# Design review: a nanobody against the mitochondrial redox protein fmp46

Target, fmp46 from Sordariomycetes (possibly a single domain): MFRFNKGLDIVTVFHKASSPASVRVTNLVKQVSANAQAGATLDQASDHSVQTEPGREPFELNITEDPPTTDQVQTILGYVGSGGIAKVIKGARDEKDALKRFKESKENFLRPLTVDWNKGKAIAGDNESEILKILNAKKSD

Starting nanobody, numbered sequentially along the chain: EVQLVESGGGLVQAGESLRLSCAASGSNFGGSYMGWYRQPPGKQREGVAAIDILYRLDYAESVKGRFAISKANAKNTVYLQMNSLRPEDTAVYYCKVSVRGRDYWGQGTQVTVSS

Here is the predicted structure of the unmutated complex.
């Protein structure tokens, strides 16, 4: 399928399978993805299944333990802003320092990290409320 | 702010090659989606090649095997290598980058392939 036209947004979780926090984040984002897909199906049934609260549109979920590319790190740093840089790259003081540290050792990239590439949002760590906020999603009952 | 500058267009004969470049100026970013589009004379703009943030590649069927998209890591630059050019490849070629849900387009560069 050709993707020149609008395809699904892409959400990546940079995962570390040995980290319980990363496992929890990965499971949370999988649930967000499943809920978004279910909501899209209901809408296409064209039934007003009542209160249609704004929800997250469907997205492609990419879960990976591969290190990010330098390009991806640069993008993430722009998304988190100056206040989040040290949470993405261990010890980093600013974006230039962060890129330098990442090039010196890819292990300086901290996981878990959740990023919505298309909406320009990223969050480091395992805070459920913050992750749901950047994904524009609600916790399901 | 994102500004896109295409270069590398020109006049060539059928069977020759060209390499187009598209550099994003003003800020460092990787973009979530980068692509090349073209508008042949008297026709609508059509997609040619694309690369996403996961480095997955898509090509229009008419250019598969002849064109190759790539991007330079950390330079916010995307390339289109166009081999075995044909007269029907004649078009204005445009670069597009999608960042934070916004699309940015370059000014276009003319590629003309003569018989």

All structures and effects on binding described here come from computational prediction, not from laboratory measurement.

Step 1. The mutation is glycine 101 to arginine in the binder's CDR3, where the glycine makes a backbone-to-backbone hydrogen bond with target Asn118. According to the prediction, the binder is no better or worse at holding the target. The arginine forms salt bridges with target Asp9 and Glu57, but it sits near the positive target Lys119, and the backbone bond and some neighboring packing are lost. Gains and losses probably cancel, and the starting design remains the parent.

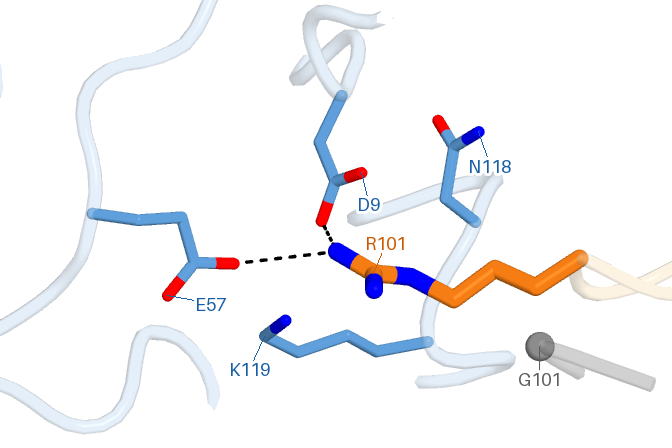
Glycine 101 to arginine beside target Asp9, Glu57, Asn118 and Lys119, with the old residue in gray, the new in orange and the target's in blue. Only one of the repeated predictions is pictured each time, with dashes for its possible hydrogen bonds; the text follows the consensus of the predictions, so the two can differ.

Step 2. Tyrosine 55 to tryptophan enlarges a CDR2 residue that rests on target Thr69. The variant is predicted to bind worse and is dropped. The tryptophan lies against target Asp71 and Gln72 instead, while binder Lys71 loses its salt bridge to Asp71 and binder Ser32 leaves target Trp117 and Asn118. The larger ring may not fit without unsettling its neighbors.

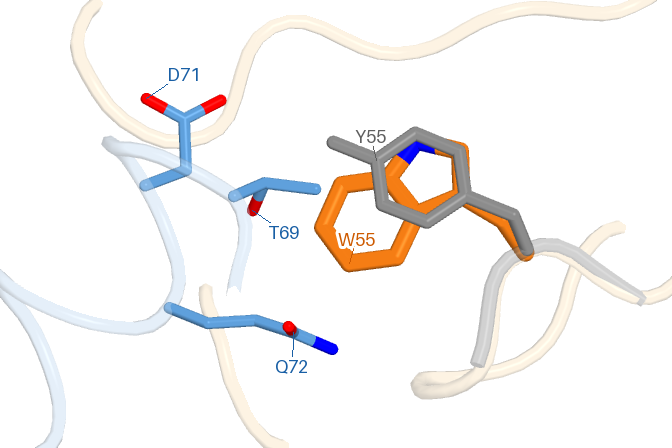
Tyrosine 55 to tryptophan, with target Thr69, Asp71 and Gln72.

Step 3. Arginine 100 to leucine replaces a CDR3 side chain that hydrogen-bonds to the backbone of target Gly78 and touches target Tyr79 and Gly120. Predicted affinity is essentially unchanged, so the parent stands. Leucine keeps only the Tyr79 contact, suggesting that the arginine's charge and hydrogen bond add little.

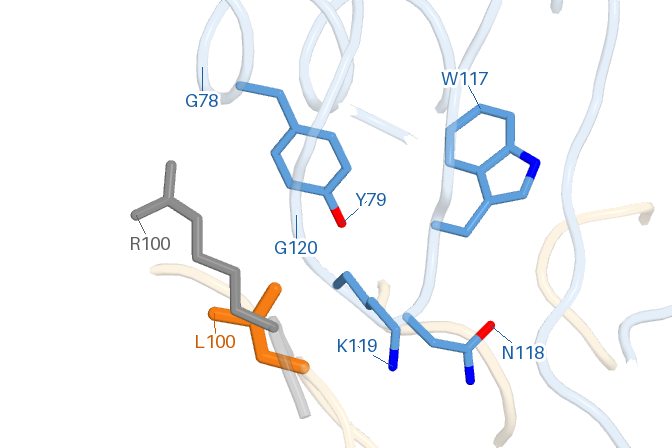
Arginine 100 to leucine, with target Gly78, Tyr79 and Trp117 through Gly120.

Step 4. Tyrosine 55 to phenylalanine removes the hydroxyl from the ring that rests on target Thr69. The model makes this binder worse at holding the target, and tyrosine stays. Phenylalanine only grazes Thr69 and target Asp71, and binder Arg100 loses touch with target Tyr79. Both replacement rings lack the hydroxyl, so this polar patch may favor it.

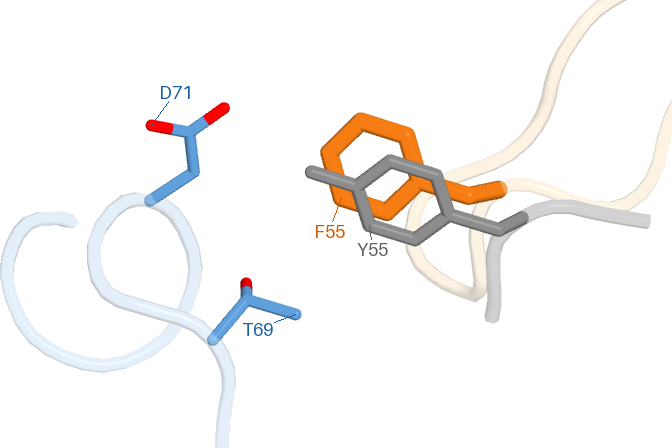
Tyrosine 55 to phenylalanine, with target Thr69 and Asp71.

Step 5. Serine 32 to threonine adds a methyl group to a CDR1 residue lying against target Trp117 and Asn118. The interface is predicted to bind better, and this variant becomes the parent. Threonine packs against Trp117, and binder Tyr55 gains packing and a hydrogen bond with target Asp71, although binder Arg100 leaves target Gly120. The branched side chain plausibly sits more snugly on the tryptophan and steadies the loop.

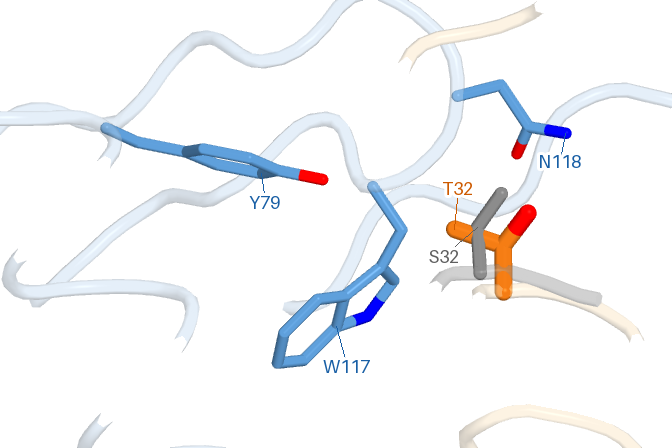
Serine 32 to threonine, with target Tyr79, Trp117 and Asn118.

Step 6. Tyrosine 33 to asparagine shortens a CDR1 residue that only brushes target Arg3 and Phe4 in this parent. The mutation lowers computed affinity and is not kept. Asparagine retains a faint contact with Phe4. It may be too short to engage the target's N-terminus, but such small contact changes explain little.

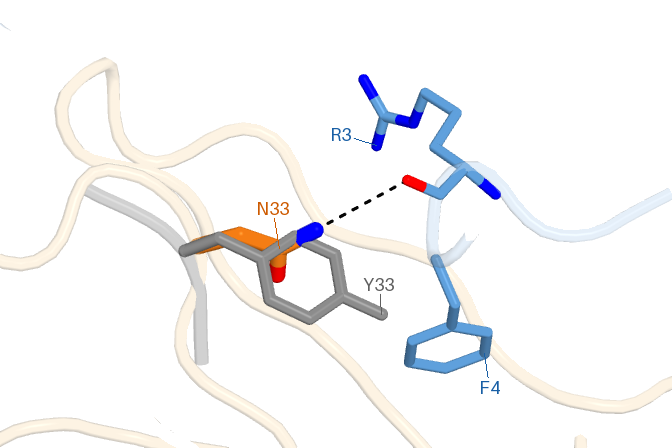
Tyrosine 33 to asparagine, with target Arg3 and Phe4.

Step 7. Asparagine 28 to leucine changes a CDR1 residue in marginal contact with target Gln74 and Glu95. According to the prediction, the binder holds the target better, so the new parent carries both Leu28 and Thr32. Leucine itself makes no lasting contact, but binder Phe29 now lies against target Asp71 and Gln74, and the binder's Gly30 backbone hydrogen-bonds to target Thr75. Some CDR2 packing is lost. The benefit is probably indirect, through a better seating of CDR1 on the target helix.

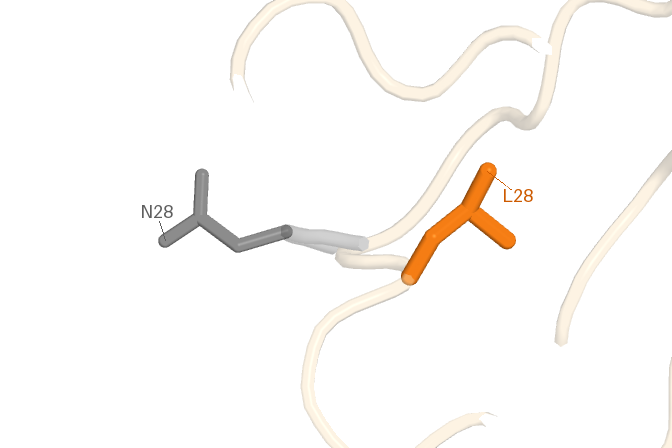
Asparagine 28 to leucine, with the old binder laid onto the new pose and no target residue near enough to draw.

Step 8. Glycine 31 to valine adds a side chain at a CDR1 position with no steady target contact. The variant is expected to bind no differently, and the parent stands. Valine makes no steady contact either. Binder Phe29 moves to target Gly78 and Tyr79 and the Gly30 hydrogen bond disappears, so the loop seems to trade one workable arrangement for another.

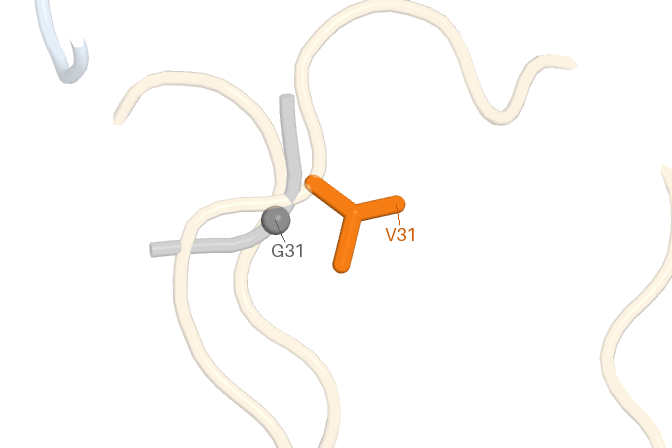
Glycine 31 to valine, with no target residue near enough to draw.

Step 9. Threonine 32 to serine restores the original residue where, in this parent, threonine packs against target Trp117 and Asn118 and hydrogen-bonds to the latter. Predicted affinity falls sharply, and threonine stays. Serine still touches Asn118 but loses the hydrogen bond and Trp117, which contacts regained elsewhere do not offset. Together with step 5, this suggests that the methyl group both supplies packing and helps position the hydroxyl.

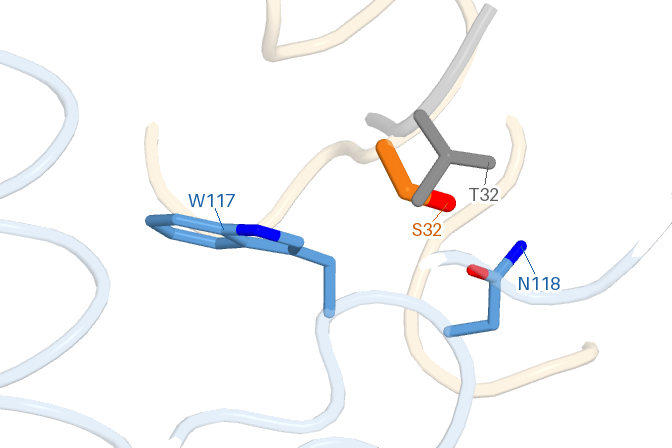
Threonine 32 to serine, with target Trp117 and Asn118.

Step 10. Leucine 54 to phenylalanine enlarges a CDR2 residue nestled against Ile10 and Asn62 on the target's strands. The model makes the binder far worse at holding the target, and the mutation is dropped. The ring keeps Ile10 but exchanges Asn62 for target Trp117, and binder Tyr55 comes off target Thr69. The site probably needs leucine's size and shape, with hydrophobicity alone being insufficient.

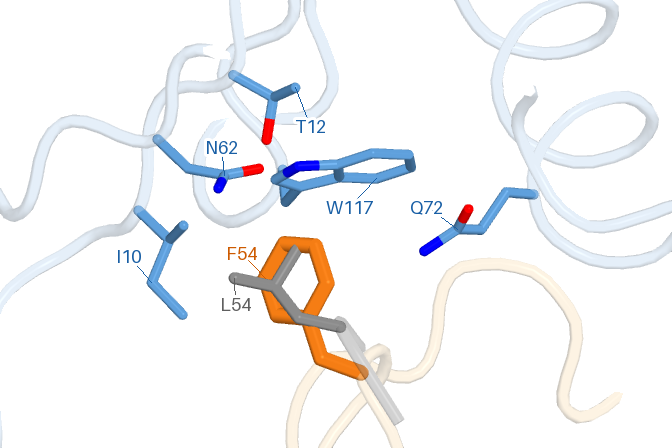
Leucine 54 to phenylalanine, with target Ile10, Thr12, Asn62, Gln72 and Trp117.

Step 11. Glycine 30 to tyrosine puts a large ring on the CDR1 residue whose backbone hydrogen-bonds to target Thr75. This variant is predicted to bind worse, so glycine stays. The tyrosine scarcely reaches Thr75, and the bond is gone. Glycine's small size or flexibility probably lets the backbone approach the helix.

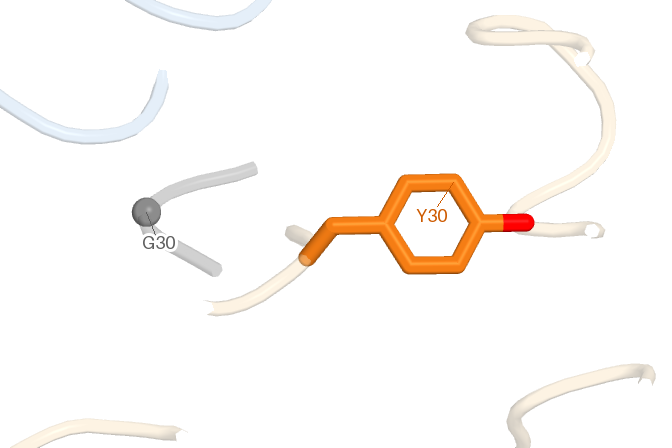
Glycine 30 to tyrosine, with the old binder laid onto the new pose and no target residue near enough to draw.

Step 12. Phenylalanine 29 to tyrosine adds a hydroxyl to the CDR1 ring lying on target Asp71 and Gln74. Computed affinity stays about the same, and the parent is retained. Tyrosine hydrogen-bonds to Gln74 and packs against it and target Thr75, but leaves Asp71. On this polar surface, the new bond may simply replace one made with water.

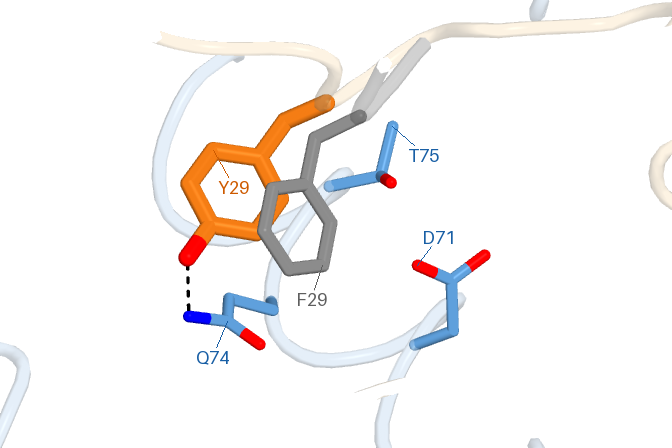
Phenylalanine 29 to tyrosine, with target Asp71, Gln74 and Thr75.

Step 13. Arginine 56 to lysine alters a CDR2 residue that forms a salt bridge with target Glu60 while sitting near the like charge of target Arg3. According to the prediction, the binder holds the target less well, so arginine stays. Lysine keeps the salt bridge and avoids Arg3, so the contacts do not explain the loss. Arginine's broader charged group may pair better with the glutamate.

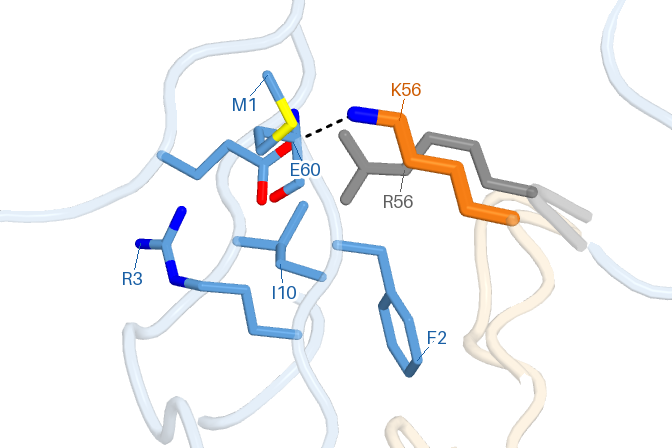
Arginine 56 to lysine, with target Met1, Phe2, Arg3, Ile10 and Glu60.

Step 14. Tyrosine 33 to glutamate replaces a ring that, in this parent, hydrogen-bonds to the backbone of target Arg3. The modeled interface binds no differently, and the mutation is not adopted. Glutamate gives up that bond and lies against target Phe4, forming no salt bridge with Arg3. Neither the ring nor its hydrogen bond appears essential.

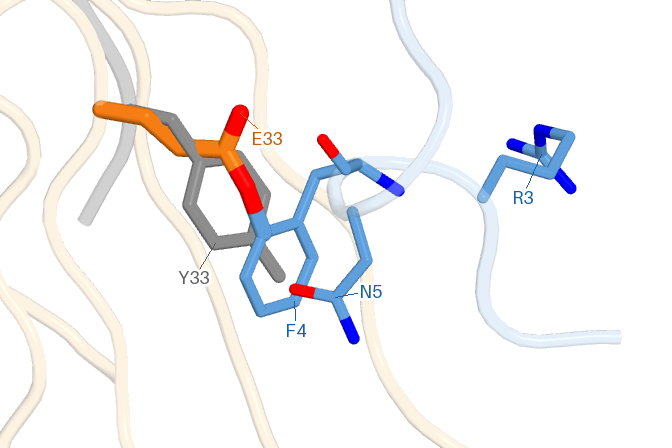
Tyrosine 33 to glutamate, with target Arg3, Phe4 and Asn5.

Step 15. Phenylalanine 29 to asparagine swaps the ring on target Asp71 and Gln74 for a small polar group. Predicted affinity holds roughly level, and the parent stands. Asparagine keeps the Gln74 contact, and binder Ala50 picks up target Phe4. With tyrosine also tolerated, position 29 seems to depend little on a particular side chain.

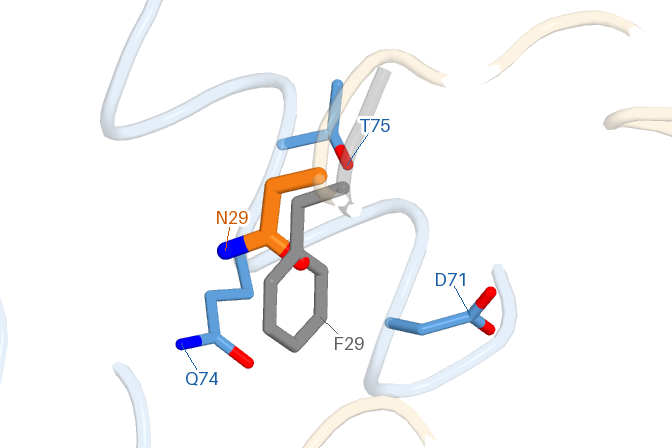
Phenylalanine 29 to asparagine, with target Asp71, Gln74 and Thr75.

Step 16. Leucine 54 to serine shrinks the side chain set against target Ile10 and Asn62. The model makes the binder worse at holding the target, and leucine stays. The pose shifts: serine touches target Trp117 and makes a backbone hydrogen bond to target Gln72, while binder Phe29 and Gly30 lose their helix contacts. Since both larger and smaller residues cost predicted affinity, leucine probably helps fix the binder's orientation.

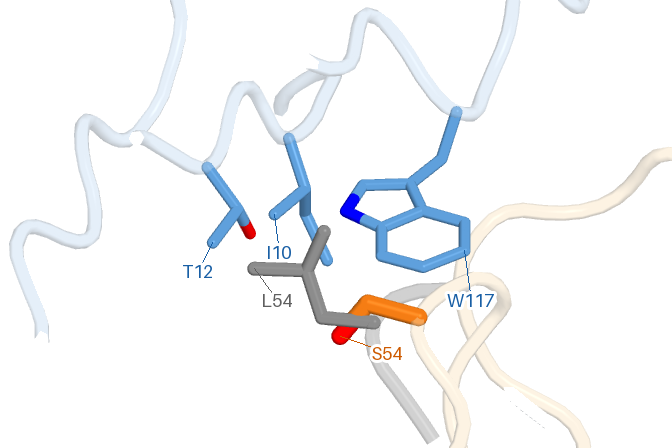
Leucine 54 to serine, with the old binder laid onto the new pose, beside target Ile10, Thr12 and Trp117.

Step 17. Tyrosine 59 to asparagine changes a CDR2 residue with no lasting target contact. The variant is expected to bind about as well as the parent and is not adopted. Asparagine just grazes target Phe2, and binder Tyr33 and Ala50 gain contacts with target Phe4. Position 59 is probably too peripheral to matter much.

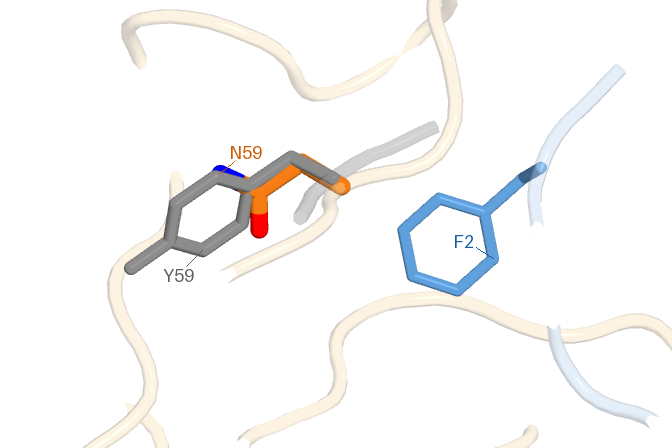
Tyrosine 59 to asparagine, with target Phe2.

Step 18. Tyrosine 33 to glutamine puts a flexible amide in place of the ring bonded to the backbone of target Arg3. Computed affinity is about unchanged, and the parent stands. Glutamine preserves the hydrogen bond, and binder Asp52 gains a salt bridge with Arg3. Glutamine and glutamate both reach farther than asparagine, so length may matter here, although asparagine was tried on an earlier parent.

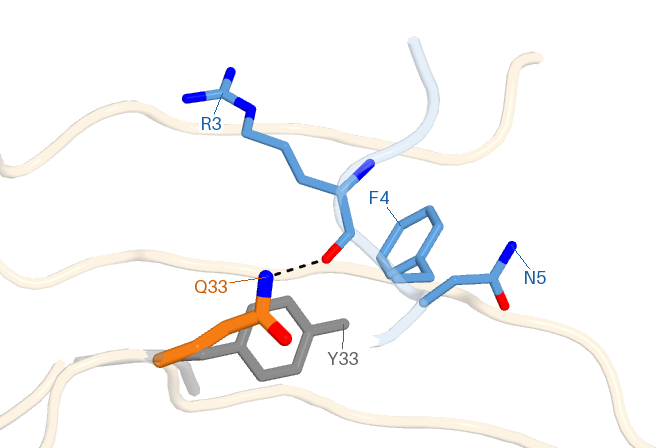
Tyrosine 33 to glutamine, with target Arg3, Phe4 and Asn5.

The best design is the parent from step 7, carrying serine 32 to threonine and asparagine 28 to leucine. It is predicted to bind better than the starting nanobody, with moderate confidence in the modeled interface.

Its sequence: EVQLVESGGGLVQAGESLRLSCAASGSLFGGTYMGWYRQPPGKQREGVAAIDILYRLDYAESVKGRFAISKANAKNTVYLQMNSLRPEDTAVYYCKVSVRGRDYWGQGTQVTVSS

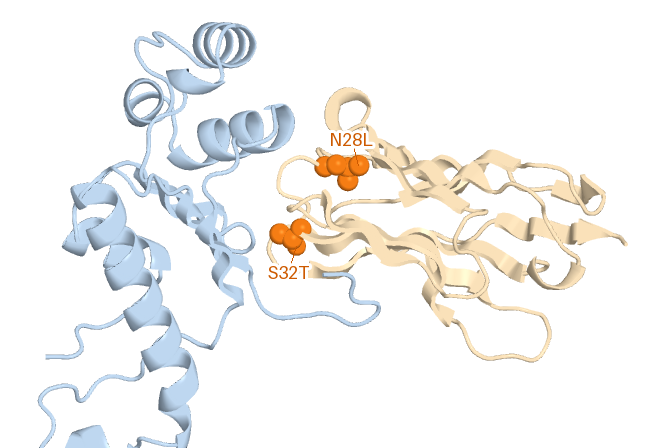
The whole final complex, with the target in pale blue, the binder in pale orange and the side chains that differ from the start as orange spheres.

Against this target, the predictions most strongly favor two closely fitted binder residues: threonine at 32, against target Trp117 and Asn118, and leucine at 54, against target Ile10 and Asn62. Around them, they favor tyrosine at 55 for target Thr69 and Asp71, arginine at 56 for target Glu60, and glycine at 30 for a backbone bond to target Thr75. Leucine at 28 appears to help indirectly, by seating CDR1.

Binder positions 29, 31, 59, 100 and 101 tolerate the replacements tried without predicted gain, even where new hydrogen bonds or salt bridges form, and position 33 accepts the longer polar side chains. The predictions argue against serine at 32, a larger or smaller residue at 54, rings lacking the hydroxyl at 55, lysine at 56, bulk at 30 and asparagine at 33.